The starting design is a 94-residue helical minibinder that lies against its target, an endolysin, mainly through its first and fourth helices.

Target: MIPQALPRGGIPAALPPLIRHFEGLRLQPYLCPAGVPTIGYGHTGPRVTMAAPPITRRIAELWLIEDAEKACRQALVLSPILAGQNDRLAAIADFIFNLGAGRYRASTLRRRVDAGDWDGAREQLGRWVFGGGKKLPGLVLRRAAEAELI

Starting design: MEELPGDSIKELLKDPEYRKVFEKFRKTLLRIMKKRAKKSGGKLTAEDQRKALEEFVEEMEKEAAKSGDDEPPGELVAIFVFRRFLERKIKKAE

Structure prediction before any mutation:
Amino acid sequence: MIPQALPRGGIPAALPPLIRHFEGLRLQPYLCPAGVPTIGYGHTGPRVTMAAPPITRRIAELWLIEDAEKACRQALVLSPILAGQNDRLAAIADFIFNLGAGRYRASTLRRRVDAGDWDGAREQLGRWVFGGGKKLPGLVLRRAAEAELI
Amino acid sequence: MEELPGDSIKELLKDPEYRKVFEKFRKTLLRIMKKRAKKSGGKLTAEDQRKALEEFVEEMEKEAAKSGDDEPPGELVAIFVFRRFLERKIKKAE
């Protein structure tokens, strides 16, 4: 099945490269560190199981775009100030993609963003670098890339 | 002068691969800026600097298009990050 052309002009240009770079591409299912079946560019969902067949790069790209659109919608619902601010939207949508809308909603980062306190938002991004109690170099780099877009 | 936690460009520069990519970008941008400075008598306004950044982005996008699927996603991230960093610096200097 060949996907139809996506009608979206609303995904910020920086967002797909961020996701591709930091998530990497896996065409077969794998378990993420939290034990969740994952495939493609960090794609999860009720249909993603460890028994899933391998996917094509085209399918991985389709799901990337769908997931990026969802992260952007979540970012704009939670922080409407991001509308029309494409680089900042990309940063926050990537954060949501990586760590979840719930963590963003509850975060001091969101409060800084909603107040238009961009220096504070960059500072808060830099705090989200731990996994399992350890500072992870991959998260440091991802948060740094997001912060530069703010 | 106050340093904020998470100075993100400095964090990226600690990574050897980002350092190498940013040095490549700095050299390319400097070449473009020197070319534009010669055309305008040796001085660059903020608008001239913005135009140089636009030309830089176009050149990098053309190189990415030639690579097709082989272009590393990290280099694309670096392009967007470098562009945004410089846009903020140009705006701050106005």
């Amino acid at each position: 099945m060949i996907p139809q052309a996506l009608p979206r002009g609303g995904i910020p240009a920086a967002l797909p490269p961020l996701i591709r770079h930091f998530e990497g591409l896996r065409l077969q299912p794998y378990l993420c560190p939290a034990g969740v079946p994952t495939i493609g560019y960090g794609h999860t969902g009720p249909r993603v199981t460890m028994a899933a067949p391998p996917i094509t790069r085209r399918i991985a790209e389709l799901w990337l775009i769908e997931d990026a659109e969802k992260a952007c919608r979540q970012a704009l619902v939670l922080s409407p100030i991001l509308a029309g601010q494409n680089d900042r939207l990309a940063a926050i949508a990537d954060f949501i993609f990586n760590l979840g809308a719930g963590r963003y909603r509850a975060s001091t980062l969101r409060r800084r963003v909603d107040a238009g306190d961009w220096d504070g938002a960059r500072e808060q991004l830099g705090r989200w670098v731990f996994g399992g109690g350890k500072k992870l170099p991959g998260l440091v780099l991802r948060r740094a890339a997001e912060a530069e877009l703010i | 002068m106050e340093e904020l936690p998470g100075d993100s460009i400095k964090e990226l520069l600690k990574d050897p691969e980002y350092r190498k990519v940013f040095e490549k970008f700095r050299k390319t941008l400097l070449r473009i800026m020197k070319k534009r400075a010669k055309k305008s008598g040796g001085k660059l306004t903020a608008e001239d600097q913005r135009k140089a950044l636009e030309e830089f982005v176009e050149e990098m996008e053309k190189e990415a298009a030639k690579s097709g699927d082989d272009e590393p996603p990290g280099e694309l991230v670096a392009i967007f990050v470098f562009r945004r960093f410089l846009e903020r610096k140009i705006k701050k200097a106005e």

The binder's first helix meets the target's V140, A144 and E148. Its fourth runs from the target's H21 and P17 to the end of the chain at L149 and I150, while binder Y18 reaches in from the second helix. Every structure and binding outcome here is computed, not measured. Each design is compared with the parent, the best so far, and edit positions always refer to the binder.

Problem: How would you describe the impact on binding of E to Q at position 11, Y to G at 18, R to E at 84 and R to Q at 88?

Solution: Strongly negative, most likely. The design has no reliable pose. In the parent, Y18 hydrogen bonds to target H21, R84 to the target's terminal backbone, and binder R88 forms a salt bridge with target E148. Losing those side chains could be costly, but no single edit can be blamed.

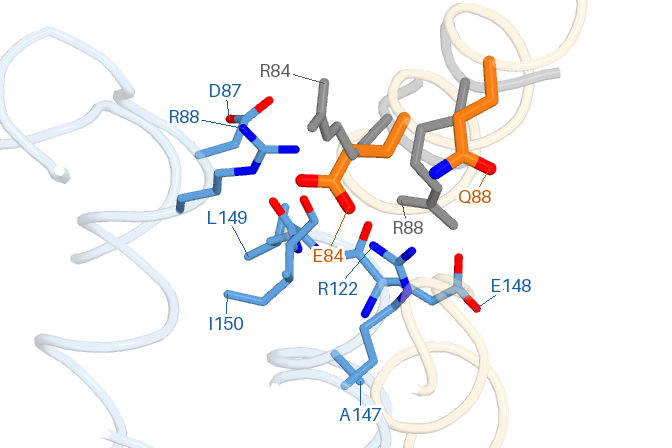
R to E at 84 and R to Q at 88, overlaid on the parent's pose near target D87, E148, L149 and I150, with old side chains gray, new ones orange and target residues blue. The close-ups each come from a single predicted structure, whose polar contacts are dashed; only those that persist from model to model count as bonds in the text.

Problem: What's the likely effect of S to I at position 8?

Solution: Likely a large loss in binding. Serine hydrogen bonds to target E148. Isoleucine still touches A144 and E148 and adds A147, but has no hydroxyl to offer. Binder F85 gains contact with E148, while I9 loses its backbone hydrogen bond and E11 and L12 lose their packing, suggesting that the extra bulk unseats the first helix.

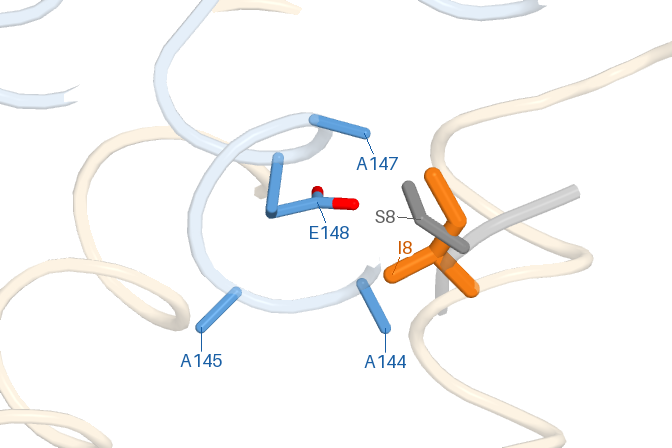
S to I at 8, with target A144, A147 and E148.

Problem: Is I to V at position 9 likely to strengthen binding?

Solution: No, it probably weakens it. Valine keeps both the backbone hydrogen bond to target E148 and the packing against it, so the contacts don't explain the loss. The shorter side chain may fill the space less well.

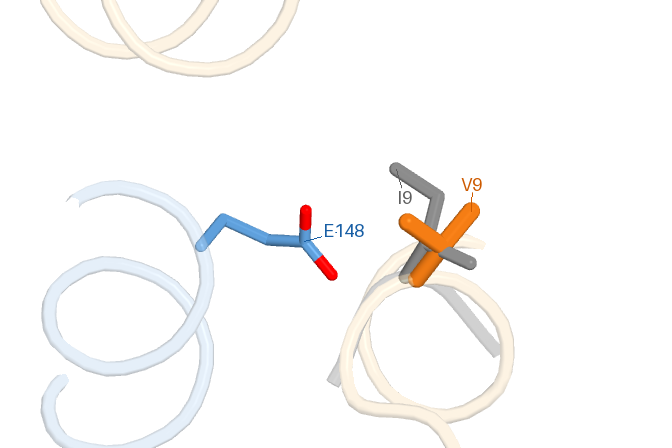
I to V at 9, with target E148.

Problem: In which direction does F to L at position 80 push binding?

Solution: Downward, by prediction. On the fourth helix, phenylalanine covers target A13 and A14, whereas leucine touches A14 and P17. A broad ring may suit the shallow surface of two alanines better than a smaller, branched chain.

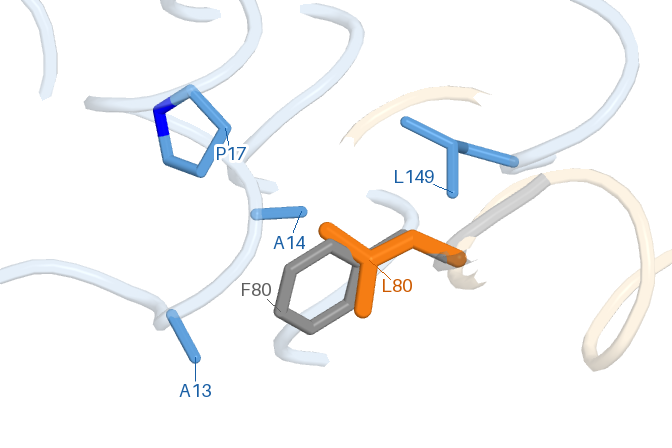
F to L at 80, with target A13, A14 and P17.

Problem: With L to E at position 12, does the design retain, exceed or fall short of the parent's binding?

Solution: It is predicted to fall far short. Leucine rests on target A144, and with glutamate there is no dependable placement of the binder. The likely cause is a charge pressed against a nonpolar patch that cannot compensate it.

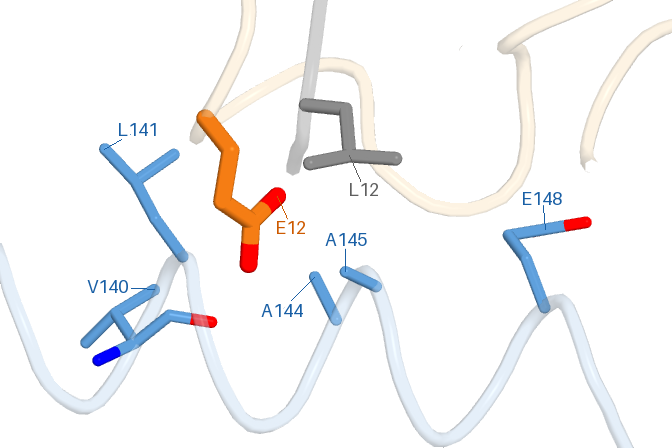
L to E at 12, overlaid on the parent's pose near target V140, L141 and A144.

Problem: How would you describe the impact of P to T at position 72?

Solution: Positive, most likely, and this design becomes the parent. Neither residue has a lasting contact with the target, and binder G74 actually loses its backbone hydrogen bond to target H21. The contacts don't account for the gain, though replacing a rigid proline may let the start of the fourth helix settle differently.

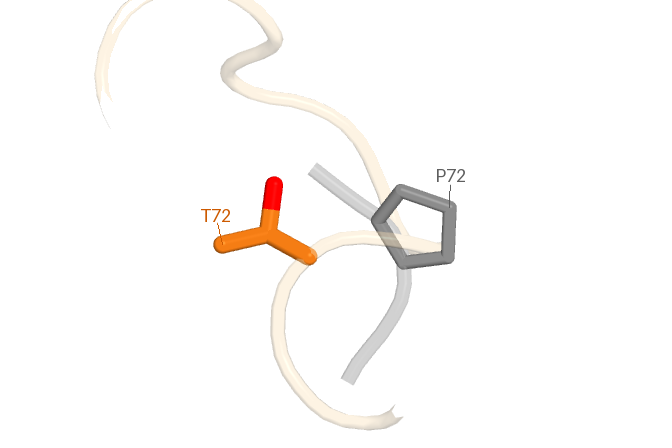
P to T at 72, with no target residue near enough to draw.

Problem: What's the likely effect of S to N at position 8, P to R at 73, L to K at 76 and R to N at 84?

Solution: Likely a large loss, with no trustworthy pose. In the parent, P73 lies against target R20 and H21, and L76 against P17. The edits put positive charge beside an arginine and on a nonpolar contact, while also changing the hydrogen-bonding residues at 8 and 84. Any of these could contribute.

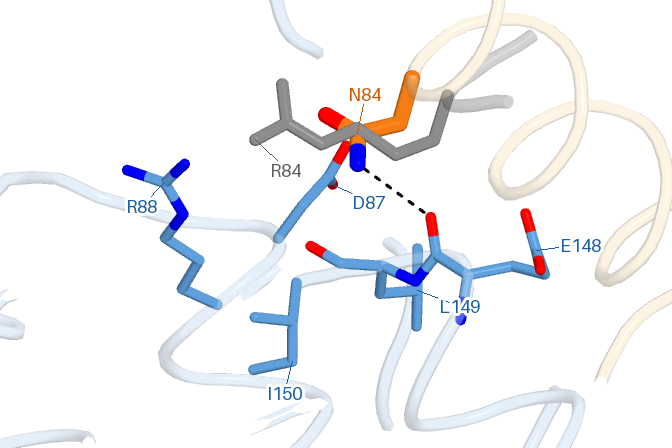
R to N at 84, with target D87, E148, L149 and I150.

Problem: Is R to Y at position 84 likely to strengthen binding?

Solution: No, it probably weakens it greatly, and the pose becomes uncertain. Arginine lies along target D87, E148 and L149 and hydrogen bonds to the backbone of L149 and I150. Although the target's own R88 is close, this acidic spot seems to favor a long, positive hydrogen-bond donor, a role tyrosine cannot fill.

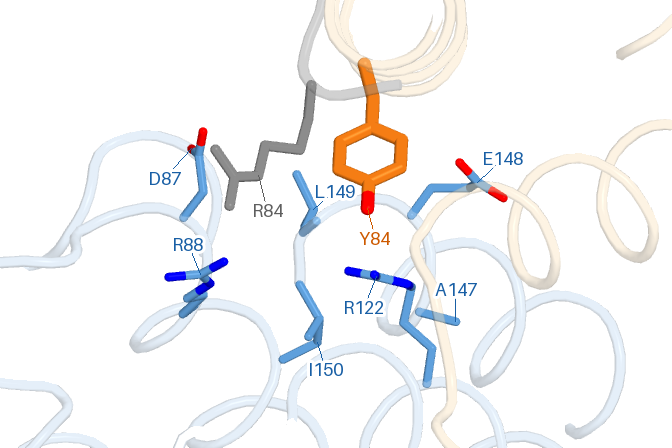
R to Y at 84, overlaid on the parent's pose near target D87, L149 and I150.

Problem: In which direction do I to N at position 9, P to Q at 73, V to G at 81 and R to E at 84 push binding?

Solution: Sharply downward, as modelled, leaving no clear pose. Glycine removes the side chain that sits on target A145 and E148, positions 9 and 73 turn polar, and glutamate brings negative charge toward target D87. Losing R84 could be enough, given the tyrosine result, but these effects aren't separated.

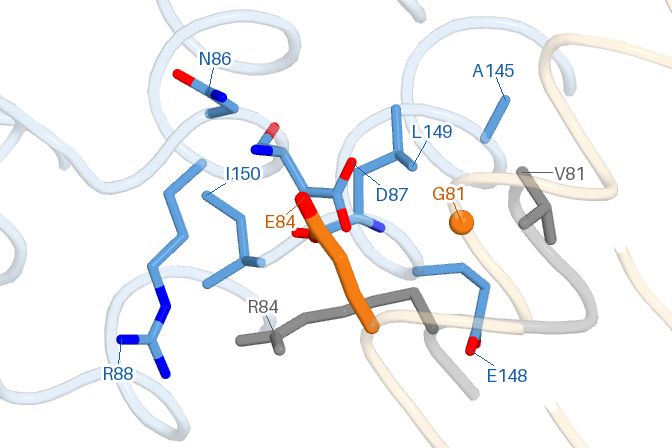
R to E at 84 and V to G at 81, overlaid on the parent's pose near target D87, A145 and E148.

Problem: Does L to M at position 86 leave binding level with, above or below the parent's?

Solution: Above it, the prediction says, so this is the new parent, carrying T72 and M86. Neither leucine nor methionine holds a contact with the target. However, binder L12 now reaches target A145 and V81 reaches L149, so the edit may work indirectly, by adjusting how the binder's helices sit together.

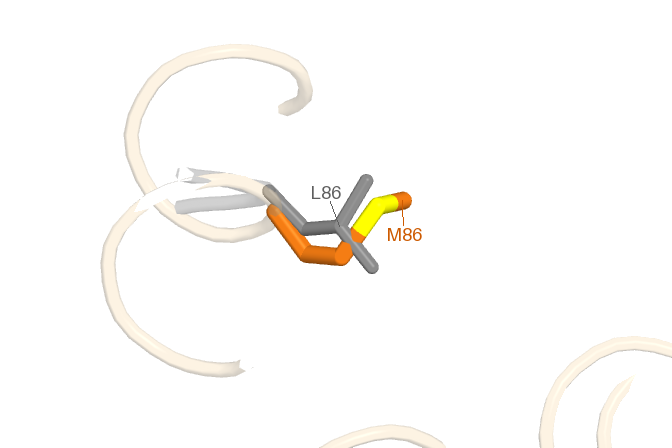
L to M at 86, with no target residue near enough to draw.

Problem: How would you describe the impact of E to I at position 11?

Solution: Negligible, most likely, and the parent stays. Glutamate touches target V140, while isoleucine touches A144 instead, and binder L12 loses its contact with A145. This looks like an even trade at a position that doesn't need its charge.

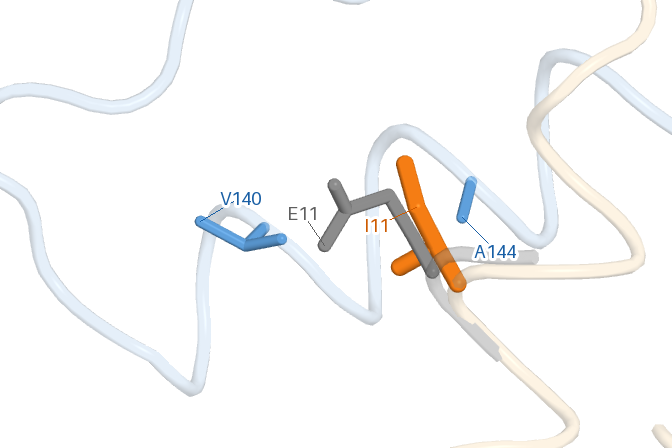
E to I at 11, with target V140 and A144.

Problem: What's the likely effect of S to A at position 8, Y to N at 18, F to R at 85 and E to Q at 87?

Solution: Likely a large loss. No convincing pose emerges. Neutralizing binder E87 might ease repulsion from target D87, and F85 only grazes E148 in the parent. But alanine cannot make serine's hydrogen bond to E148, and asparagine may be too short to reach target H21. Each edit's share is unknown.

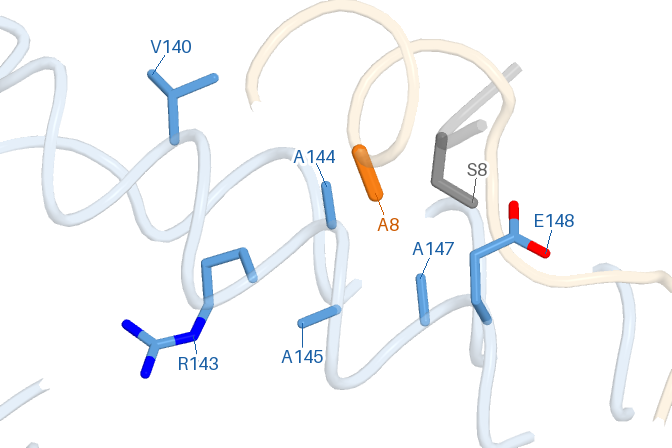
S to A at 8, overlaid on the parent's pose near target A144 and E148.

Problem: Are D to E at position 15, G to E at 74, V to I at 81 and R to A at 88 likely to strengthen binding?

Solution: No, they probably weaken it severely, and the binder's placement is unresolved. Alanine gives up binder R88's salt bridge and hydrogen bond to target E148. That is a plausible cause, but so is crowding from larger residues near target L141 (position 15), H21 (74) and A145 (81).

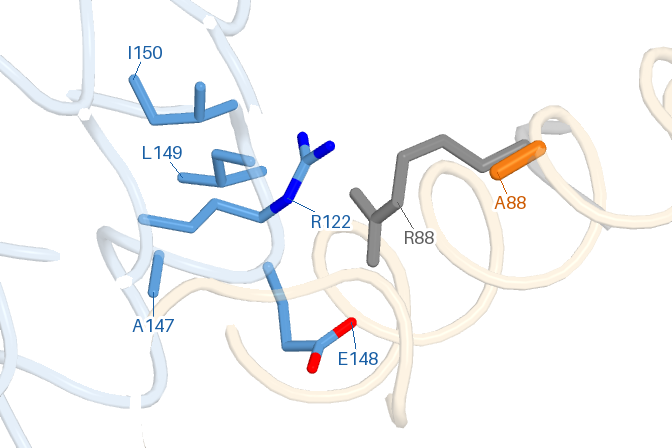
R to A at 88, overlaid on the parent's pose near target R122 and E148.

Problem: In which direction does Y to D at position 18 push binding?

Solution: Steeply downward, in the prediction, with no credible pose. Tyrosine spans the gap from the second helix to hydrogen bond with target H21. Aspartate can also accept hydrogen bonds, but is charged and much shorter. Reach and ring bulk may be what count, which also fits the designs containing glycine or asparagine here.

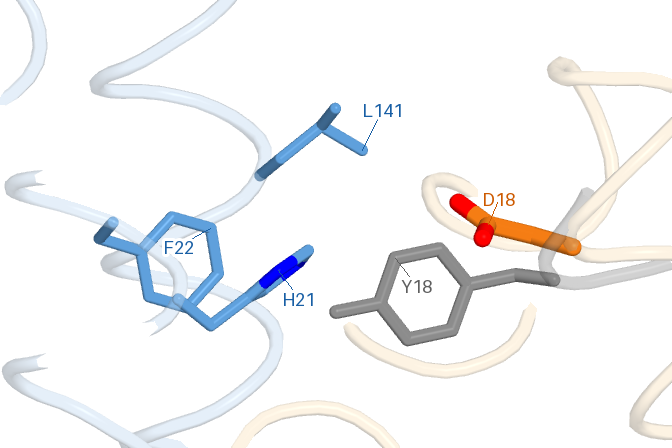
Y to D at 18, overlaid on the parent's pose near target H21, F22 and L141.

Problem: With I to V at position 9, G to F at 74, V to I at 77 and A to M at 78, does the design retain, exceed or fall short of the parent's binding?

Solution: It is expected to fall far short. The pose shifts, with F74, I77 and M78 all meeting target L141, and binder E11 forming a salt bridge with target K135. Meanwhile, position 77 leaves target P17 and L18, S8 lets go of E148, and V9 only brushes it. The combined bulk seems to lever the binder away from its better contacts.

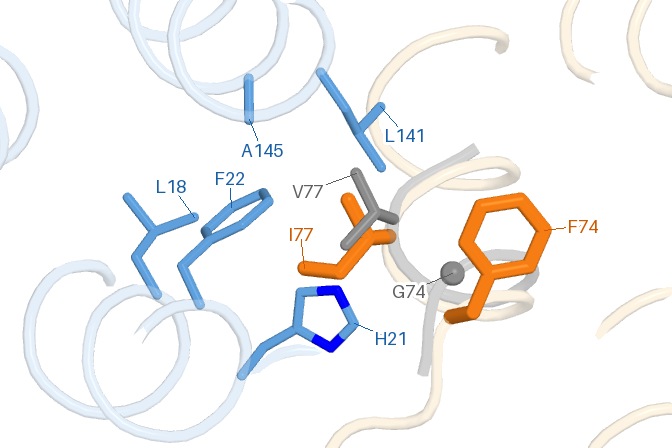
V to I at 77 and G to F at 74, with the parent overlaid on the new pose near target L18, H21 and L141.

Problem: How would you describe the impact of I to M at position 9, E to I at 11, G to M at 74 and F to H at 85?

Solution: Positive, most likely, and all four edits are kept. M9 preserves the backbone hydrogen bond and packing at target E148. M74 lies against target H21, which glycine hardly reached, and H85 packs against E148 and hydrogen bonds to it. As before, I11 moves to A144 and L12 loses A145. Since I11 alone looked neutral, the gain may come from the others, but none is isolated.

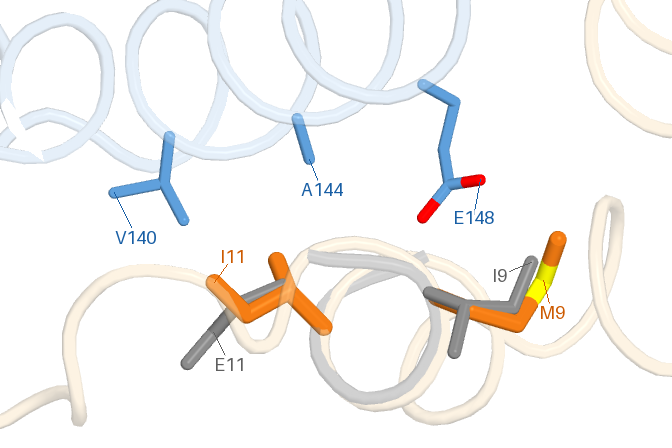
E to I at 11 and I to M at 9, with target V140, A144 and E148.

This last design is the best overall, with a confidently modelled interface and predicted binding far better than the start's. It carries M9, I11, T72, M74, H85 and M86.

Final design: MEELPGDSMKILLKDPEYRKVFEKFRKTLLRIMKKRAKKSGGKLTAEDQRKALEEFVEEMEKEAAKSGDDETPMELVAIFVFRRHMERKIKKAE

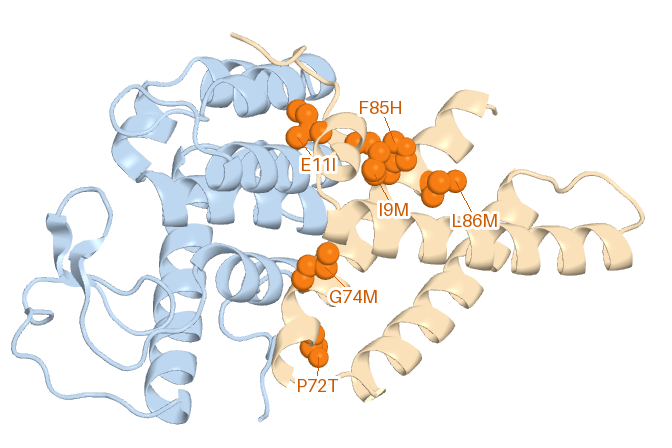
The final complex, with the target pale blue, the binder pale orange and side chains that differ from the start as orange spheres.

So what does this target want? The predictions favor surrounding its E148 with partners: a small hydroxyl at binder position 8, the backbone at 9, arginine at 88 and perhaps histidine at 85. They also favor arginine at 84 for the target's terminal backbone, and a long aromatic hydrogen-bonding residue at 18 for its H21.

Around those polar anchors, they favor fitted nonpolar side chains: leucine at 12 on the target's A144, phenylalanine at 80 over its A13 and A14, and isoleucine or possibly methionine at 9. Valines at 77 and 81 stay in the best design, though neither is tested alone. Position 11 is more forgiving, and edits outside the contact surface, at 72 and 86, can help.

The predictions argue against charge at 12, a bulky hydrophobe at 8, shrinking 9, 18 or 80, and replacing R84. Enlarging 74, 77 and 78 together also looks risky, since new contacts may come at the cost of the hold on the target's E148.